# Minibinder mutations against a bS18 acetyltransferase

The target was [ribosomal protein bS18]-alanine N-acetyltransferase from Rhodobacterales.

Target sequence: MTPPDLPLAELARIHAACFTTPRPWSEAELAQLIGDSACFLVTSAQGFLLGRTVLDEAEILTIAVDPSARRQGQARALLHDFEGICRAKSVENAFLEVATDNTAARALYRAAGFEVRGRRPRYYRTPEGILKDAEIMGKVIA

Starting binder sequence: LEEHLKPLNEEQKERALRLAKGLVAQNPGNPEAALEQFLRYMDFEFPGVTYEQIEAFFYAYLGQ

Here is the predicted structure of the unmutated complex.
Amino acid sequence: MTPPDLPLAELARIHAACFTTPRPWSEAELAQLIGDSACFLVTSAQGFLLGRTVLDEAEILTIAVDPSARRQGQARALLHDFEGICRAKSVENAFLEVATDNTAARALYRAAGFEVRGRRPRYYRTPEGILKDAEIMGKVIA
Amino acid sequence: LEEHLKPLNEEQKERALRLAKGLVAQNPGNPEAALEQFLRYMDFEFPGVTYEQIEAFFYAYLGQ
């Protein structure tokens, strides 16, 4: 069974509702990623996750749930389904990059078993011009 | 290639090469995107290697 399709415009709307830094992705950018054979889309009723694989590793490129549907466990369900796809693809490690001040996302990832693996002085520029650091978090896929 | 990534042993350098090859193949005609992705994977796998070493290795690979 495939999950319900969300229209591309809805994916872009959800992403824009969730992100200012890094900037939200356009419909065209999302379409290109979804059409890339290295990428895969995981959906919920009001959210999505985009993953990418190379060799035996996967990166979570983004995860977004409509703010009106938060606290219904959708982000956790997206991560659970992502890990199932990783196992099916023989992925051994998953990782992601998250802004150090994104407390909610970091808590979500830690609850899912991701651990901090490094810290990068990558500057996420807010609309106000403030620079932010990022963390790299990883998880062994069992 | 060997003077780049010098903290890594031969097996780890072969791993780095396979990653670079895969990411270049996933990004045809766009080596800048491949490098950006390569930096993230290398930083995840080999945090002791510097950004400058990773970039130098990647462009040395492309020059082959």
């Amino acid at each position: 069974m495939t999950p319900p399709d969300l229209p591309l415009a809805e994916l872009a709307r959800i992403h824009a509702a969730c992100f200012t830094t890094p900037r939200p992705w356009s419909e065209a950018e999302l379409a290109q990623l979804i059409g890339d054979s290295a990428c895969f889309l995981v959906t919920s009723a009001q959210g999505f996750l985009l993953g990418r694989t190379v060799l035996d590793e996967a990166e979570i490129l983004t995860i977004a749930v409509d703010p009106s549907a938060r606290r219904q466990g959708q982000a956790r369900a997206l991560l659970h389904d992502f890990e199932g796809i990783c196992r099916a693809k023989s992925v051994e490690n998953a990782f992601l990059e998250v802004a150090t001040d994104n407390t909610a996302a970091r808590a979500l990832y830690r609850a899912a078993g991701f651990e901090v693996r490094g810290r990068r002085p990558r500057y996420y520029r807010t609309p106000e011009g403030i620079l932010k650091d990022a963390e790299i978090m990883g998880k062994v896929i069992a | 290639l060997e003077e780049h990534l010098k903290p890594l042993n031969e097996e780890q350098k072969e791993r780095a090469l396979r990653l670079a090859k895969g990411l270049v193949a996933q990004n045809p005609g766009n080596p800048e995107a491949a490098l950006e992705q390569f930096l993230r994977y290398m930083d995840f796998e080999f945090p002791g290697v510097t950004y400058e070493q990773i970039e130098a290795f990647f462009y040395a690979y492309l020059g082959q």

Every binding outcome here was computed from predicted structures, and nothing was measured.

## 1. E45Y

The E45Y mutant, altered in helix 2, came out far behind the starting design in the prediction. The binder's Glu45 had rested against the target's Glu57 despite their like charges. Tyrosine removed that apparent repulsion but left no reliable pose, a result the contacts did not explain.

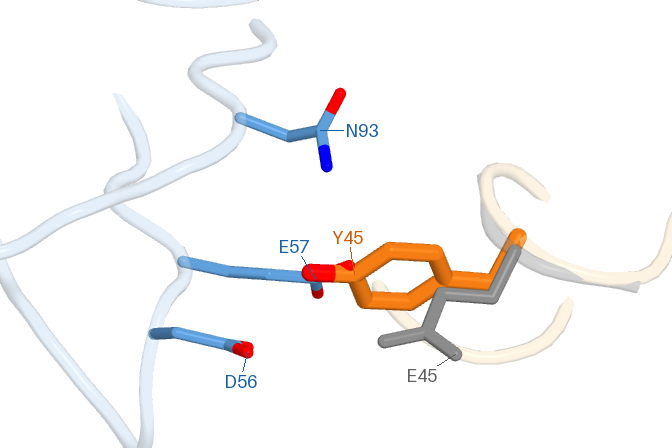
E45Y overlaid on the earlier pose near target Asp56, Glu57 and Asn93, with the old side chain gray, the new one orange and target residues blue. Only one of the repeated predictions is pictured each time, with dashes for its possible hydrogen bonds; the text counts only contacts that most of the models share.

## 2. R15Y

R15Y, in helix 1, was expected to give a weaker binder. Arg15 had touched target Leu55 and formed salt bridges with Asp56 and Glu57. The mutant could not be placed with confidence, plausibly because neutral tyrosine cannot balance those acids.

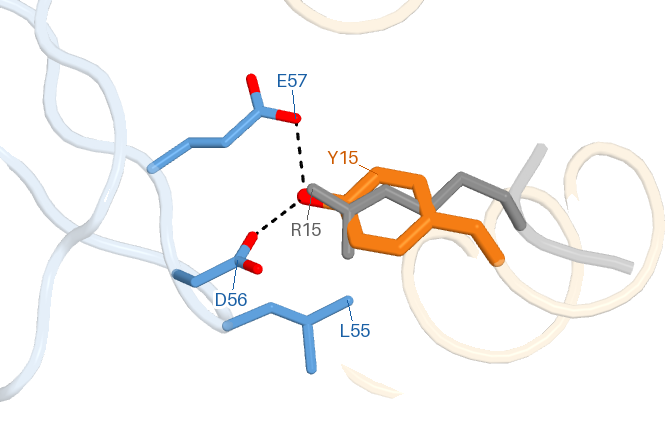
R15Y beside target Leu55, Asp56 and Glu57.

## 3. R15K, D43A, F44Y

Combining R15K with D43A and F44Y in helix 2 left predicted binding about level, so the starting design remained the current lead. Binder Lys15 preserved both salt bridges. Ala43 still touched target Arg120 but lost aspartate's salt bridge to it and the contact with Ile136. Tyr44 kept phenylalanine's target partners and added a hydrogen bond to Asn93. These effects may have been small or may have cancelled.

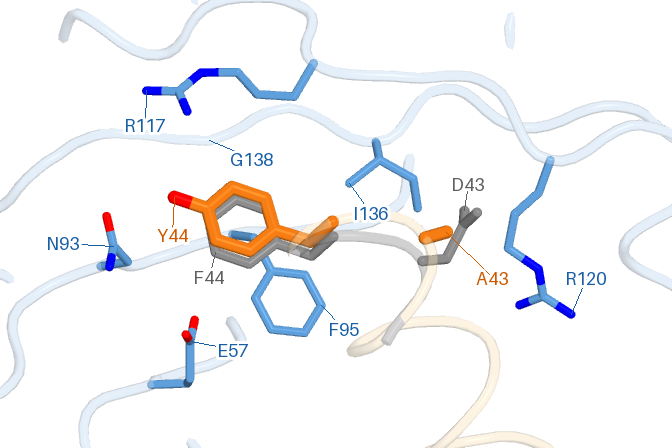
F44Y and D43A among target Asn93, Phe95, Arg117, Arg120 and Ile136.

## 4. Q26W, Q37D

With Q26W in helix 1 and Q37D in helix 2, the mutant fell behind in the prediction. Binder Gln26 had touched target Ala38 and hydrogen-bonded to the Thr53 backbone, while Gln37 lay against target Arg52. No dependable pose emerged. Tryptophan's bulk or aspartate's shorter reach could have been responsible.

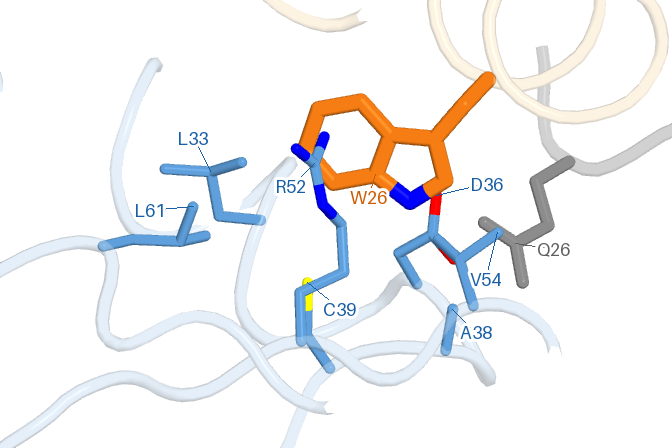
Q26W near target Asp36, Ala38, Arg52 and Val54.

## 5. Y41H

Y41H, in helix 2, was expected to make a much stronger binder, and this mutant became the current lead. Tyr41 had pressed against the target's strand residues Val54, Glu57 and Phe95. Histidine retained the Val54 and Phe95 contacts and hydrogen-bonded to Glu57. A compact polar ring seemed to suit this meeting of hydrophobic and acidic surfaces.

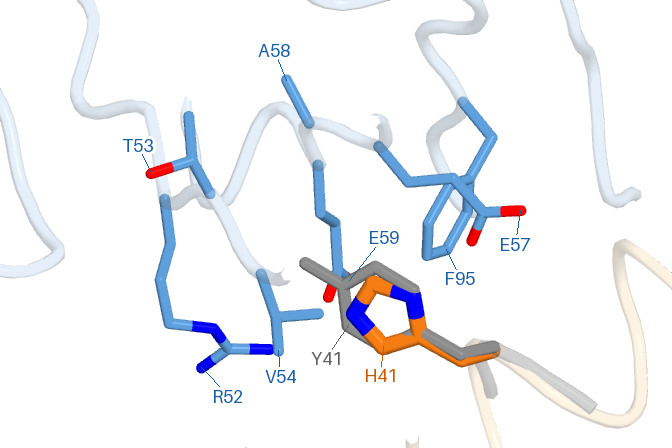
Y41H among target Val54, Glu57 and Phe95.

## 6. E45K, Y51E

Pairing E45K with Y51E in helix 3 put the mutant far behind the current lead in the prediction. Lysine might have seemed a natural partner for target Glu57, and binder Tyr51 had only grazed target Arg120. Yet the binding mode became uncertain, and the earlier contacts offered no clear reason.

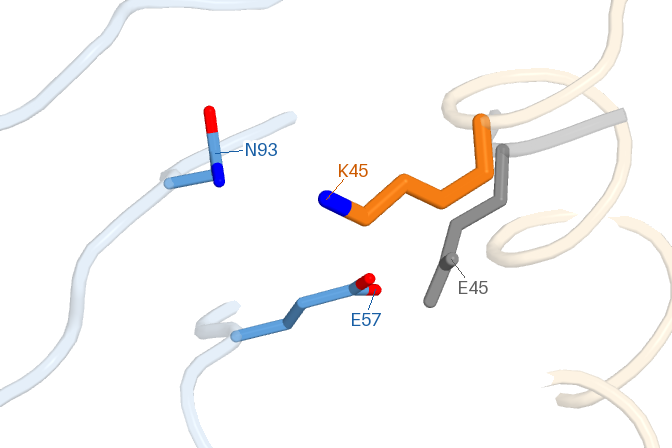
E45K near target Glu57 and Asn93.

## 7. L19F, Q26R, Y51F

A much weaker binder was predicted for L19F, Q26R and Y51F together. In helix 1, Leu19 had met target Leu55, and Gln26 had contacted target Ala38, Val54 and the Thr53 backbone. Larger side chains may have disturbed that fit, but without a trustworthy pose their effects could not be separated from the loss of binder Tyr51's hydroxyl.

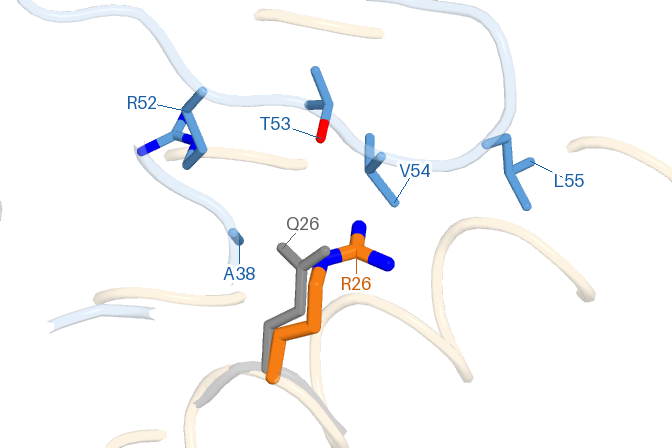
Q26R overlaid on the earlier pose near target Ala38, Thr53 and Val54.

## 8. R15S, Q37Y, H41Y

The mutant carrying R15S, Q37Y and H41Y trailed far behind in the prediction, with no settled pose. Serine removed the charge that had paired with target Asp56 and Glu57, Tyr37 added bulk where glutamine had met target Arg52, and Tyr41 reversed the earlier gain. Any of these could have contributed.

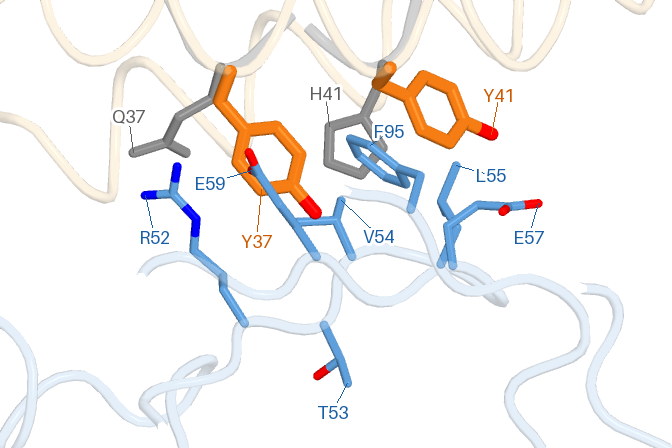
H41Y and Q37Y near target Arg52, Val54, Glu57 and Phe95.

## 9. L23V, R40W, P47Y

L23V in helix 1, R40W in helix 2 and P47Y in a loop were together expected to weaken binding greatly. Binder Leu23 had contacted target Val54, Arg40 had formed salt bridges with target Glu59 and Glu97, and Pro47 had merely brushed target Arg117. Losing arginine's charge was a plausible cause, although no convincing complex was available to show it.

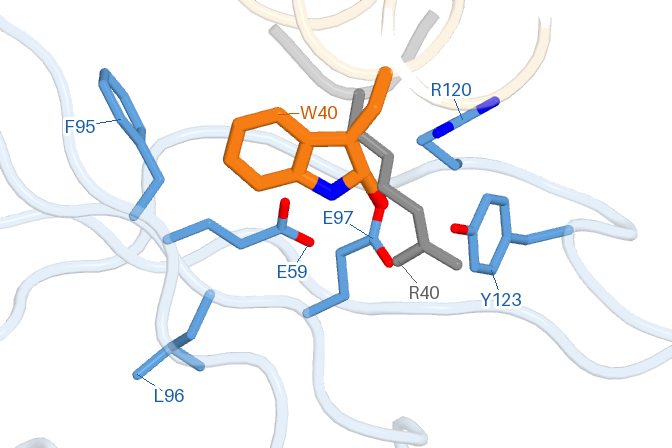
R40W near target Glu59, Phe95, Glu97 and Arg120.

## 10. L39A, D43A

The helix 2 mutations L39A and D43A came out ahead in the prediction and joined His41 in the current lead. Position 39 only skimmed target Arg120, before and after. Ala43 exchanged a salt bridge with Arg120 for packing against it and target Ile136. A small nonpolar group may have fitted better there, but neither mutation was tested alone.

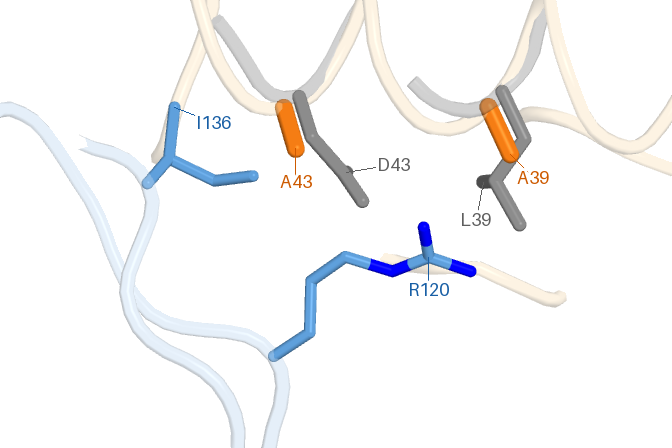
D43A and L39A beside target Arg120 and Ile136.

## 11. L23Y

Predicted binding dropped sharply with L23Y. Tyrosine still touched target Val54, but binder Gln26 and His41 lost their contacts with it. His41 now packed against target Glu57, and Arg40 parted from target Phe95. The large ring probably pushed its neighbors out of position.

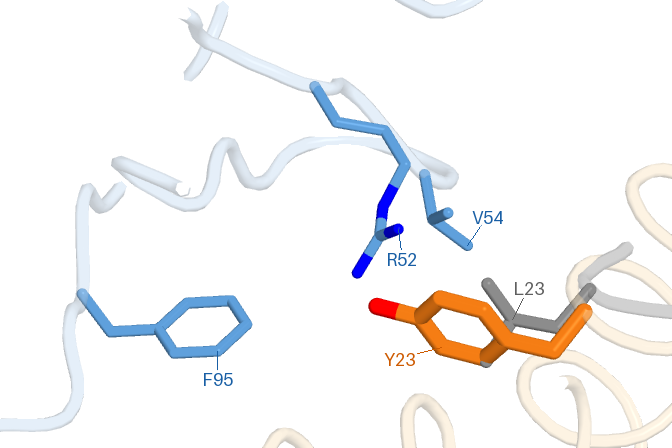
L23Y near target Arg52, Val54 and Phe95.

## 12. H41Q

H41Q was expected to yield a far weaker binder. Like histidine, glutamine touched target Val54 and Phe95 and hydrogen-bonded to Glu57, so that bond alone was evidently insufficient. Elsewhere, binder Arg15 gained contact with target Leu55, while Gln26 lost target Val54 and Arg40 lost target Phe95. Histidine's rigid ring may have supported the surrounding fit better than a flexible amide.

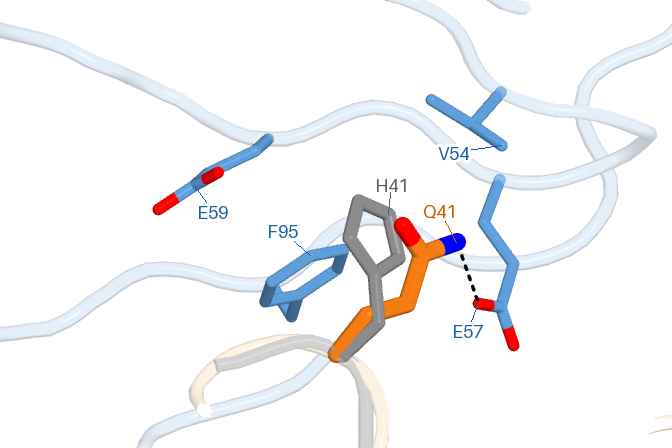
H41Q among target Val54, Glu57, Glu59 and Phe95.

## 13. G22A, L23I, A39K

G22A, L23I and A39K finished roughly even with the current lead in the prediction and were not kept. In helix 1, Ala22 gained packing against target Leu55, and Ile23 maintained contact with target Val54, though Gln26 lost it. Lys39, like alanine, hardly reached target Arg120.

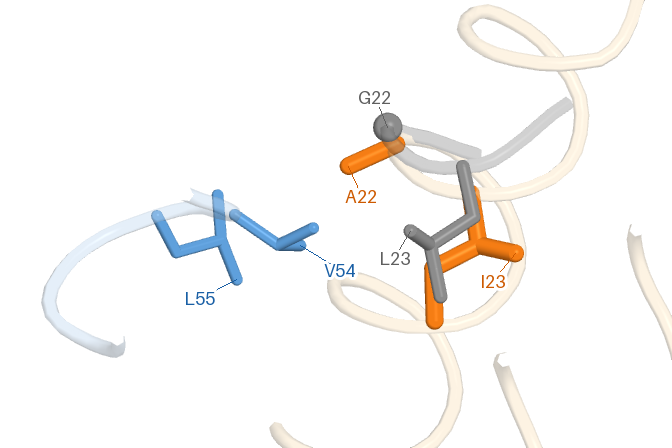
L23I and G22A beside target Val54 and Leu55.

## 14. R15Q, E36N, R40K

The prediction placed the R15Q, E36N and R40K mutant far behind. Binder Gln15 lost the salt bridges to target Asp56 and Glu57. In helix 2, Asn36 scarcely touched target Arg120, and Lys40 preserved the bridge to target Glu59. The lost charge at position 15 was the likeliest cause, though it was not isolated.

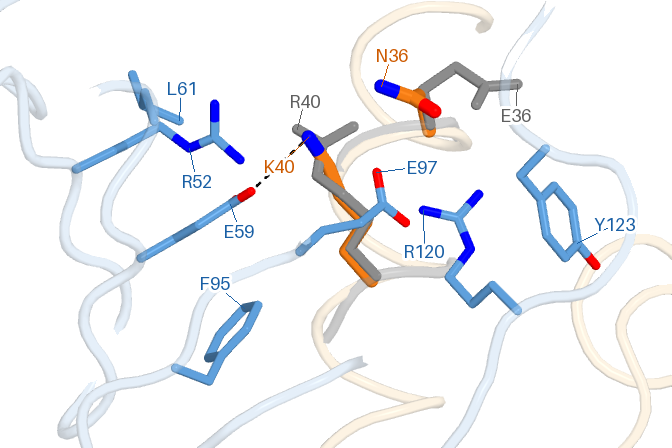
R40K and E36N near target Glu59, Phe95, Glu97 and Arg120.

## 15. L23I, Y51E, Q53E

With L23I, Y51E and Q53E, the mutant was expected to be a stronger binder, and it became the current lead. Ile23 stayed against target Val54. In helix 3, Glu51 formed a salt bridge with target Arg120, while Glu53 made no lasting contact. Binder Glu36 also gained a bridge to Arg120, so charge pairing there may have driven the gain. Y51E's presence here also suggested that E45K had caused the loss in mutant 6.

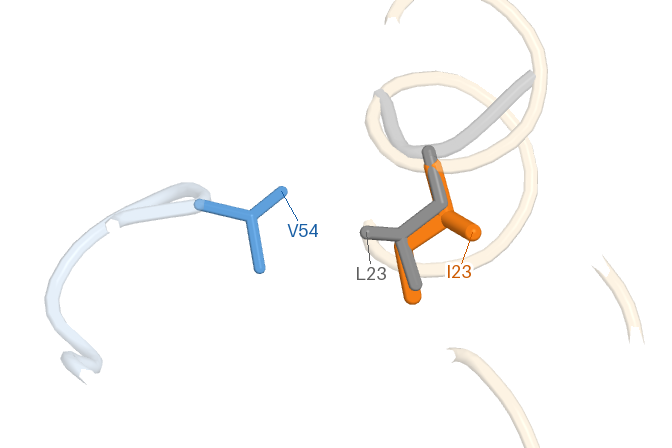
L23I beside target Val54.

## 16. R15M, R18F, Q26E

Changing helix 1 through R15M, R18F and Q26E gave a much weaker predicted binder with no reliable placement. Methionine could not form Arg15's salt bridges, and glutamate lacked the amide that may have secured Gln26 to the target's Thr53 backbone. Binder Arg18 had made only glancing contact with target Leu55.

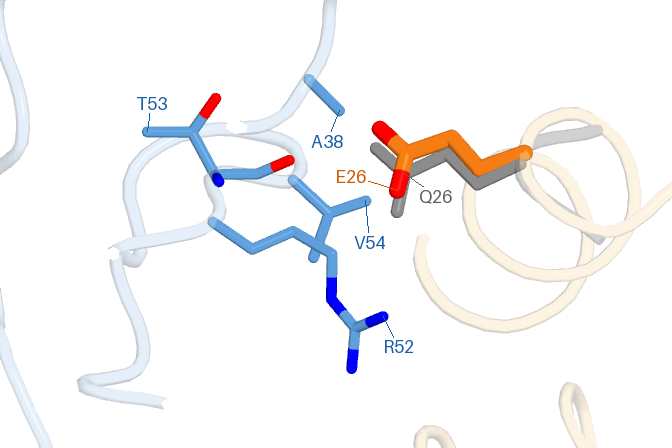
Q26E overlaid on the earlier pose near target Ala38, Arg52, Thr53 and Val54.

## 17. R18V, F44Q

R18V with F44Q came out far behind in the prediction, and the pose was uncertain. Whereas binder Arg18 was peripheral, Phe44 had nestled among the target's strand residues Glu57, Asn93, Phe95, Arg117, Ile136 and Gly138. Replacing that broad aromatic surface with a polar amide probably did most of the damage.

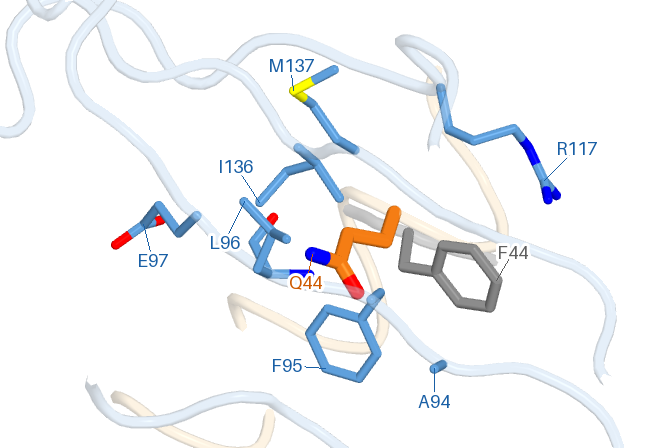
F44Q overlaid on the earlier pose near target Phe95, Arg117 and Ile136.

## 18. A43P

The A43P mutant was expected to bind far more weakly. Ala43 had sat against target Arg120 and Ile136, and proline left no credible pose. Lacking a backbone amide hydrogen, it likely distorted helix 2 next to binder Phe44.

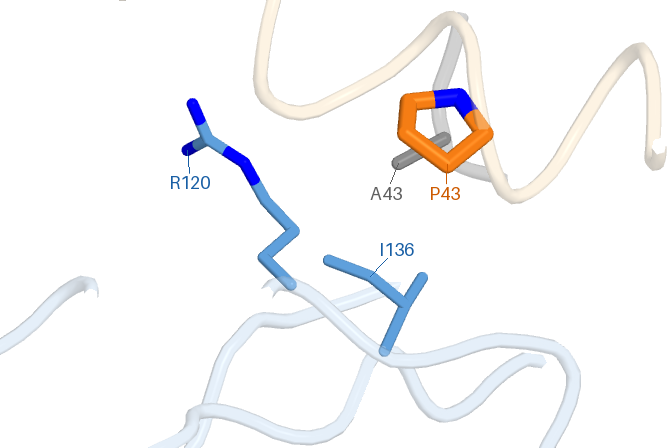
A43P overlaid on the earlier pose beside target Arg120 and Ile136.

## What the predictions favored

Mutant 15 was the best overall, carrying L23I, L39A, Y41H, D43A, Y51E and Q53E. Its interface was confidently modelled, and it was expected to be a far stronger binder than the starting design.

Final binder sequence: LEEHLKPLNEEQKERALRLAKGIVAQNPGNPEAALEQFARHMAFEFPGVTEEEIEAFFYAYLGQ

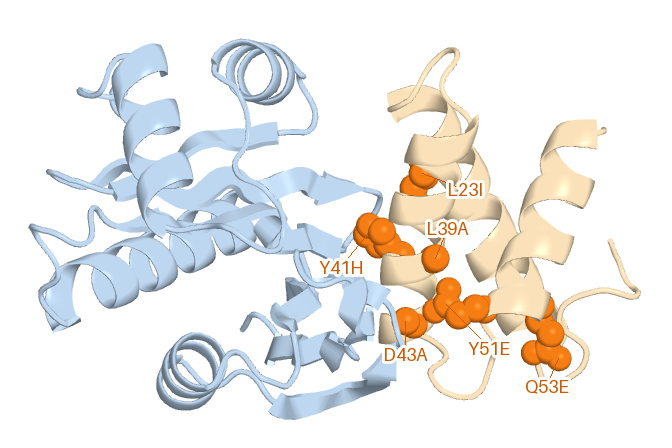
The final complex, with the target pale blue, the binder pale orange and side chains that differ from the start as orange spheres.

On binder helix 2, the predictions favored histidine at 41 against target Val54, Glu57 and Phe95, the only gain traced to a single mutation. They also supported an aromatic ring at 44 across the target's strands, alanine at 43 against target Arg120 and Ile136, and a positive residue at 40 for target Glu59.

On helix 1, they favored a positive charge at 15 for target Asp56 and Glu57, and leucine or isoleucine at 23 for target Val54. Binder Leu19, Gln26 and Gln37 appeared worth retaining, although they were changed only in combinations. Glutamates at 36 and 51 appeared to suit target Arg120.

The predictions disfavored neutral residues at binder position 15, tyrosine at 23, tyrosine or glutamine at 41, and proline at 43. Both mutants that replaced Glu45 also fell far behind, so an apparent charge clash was not in itself a reason to mutate.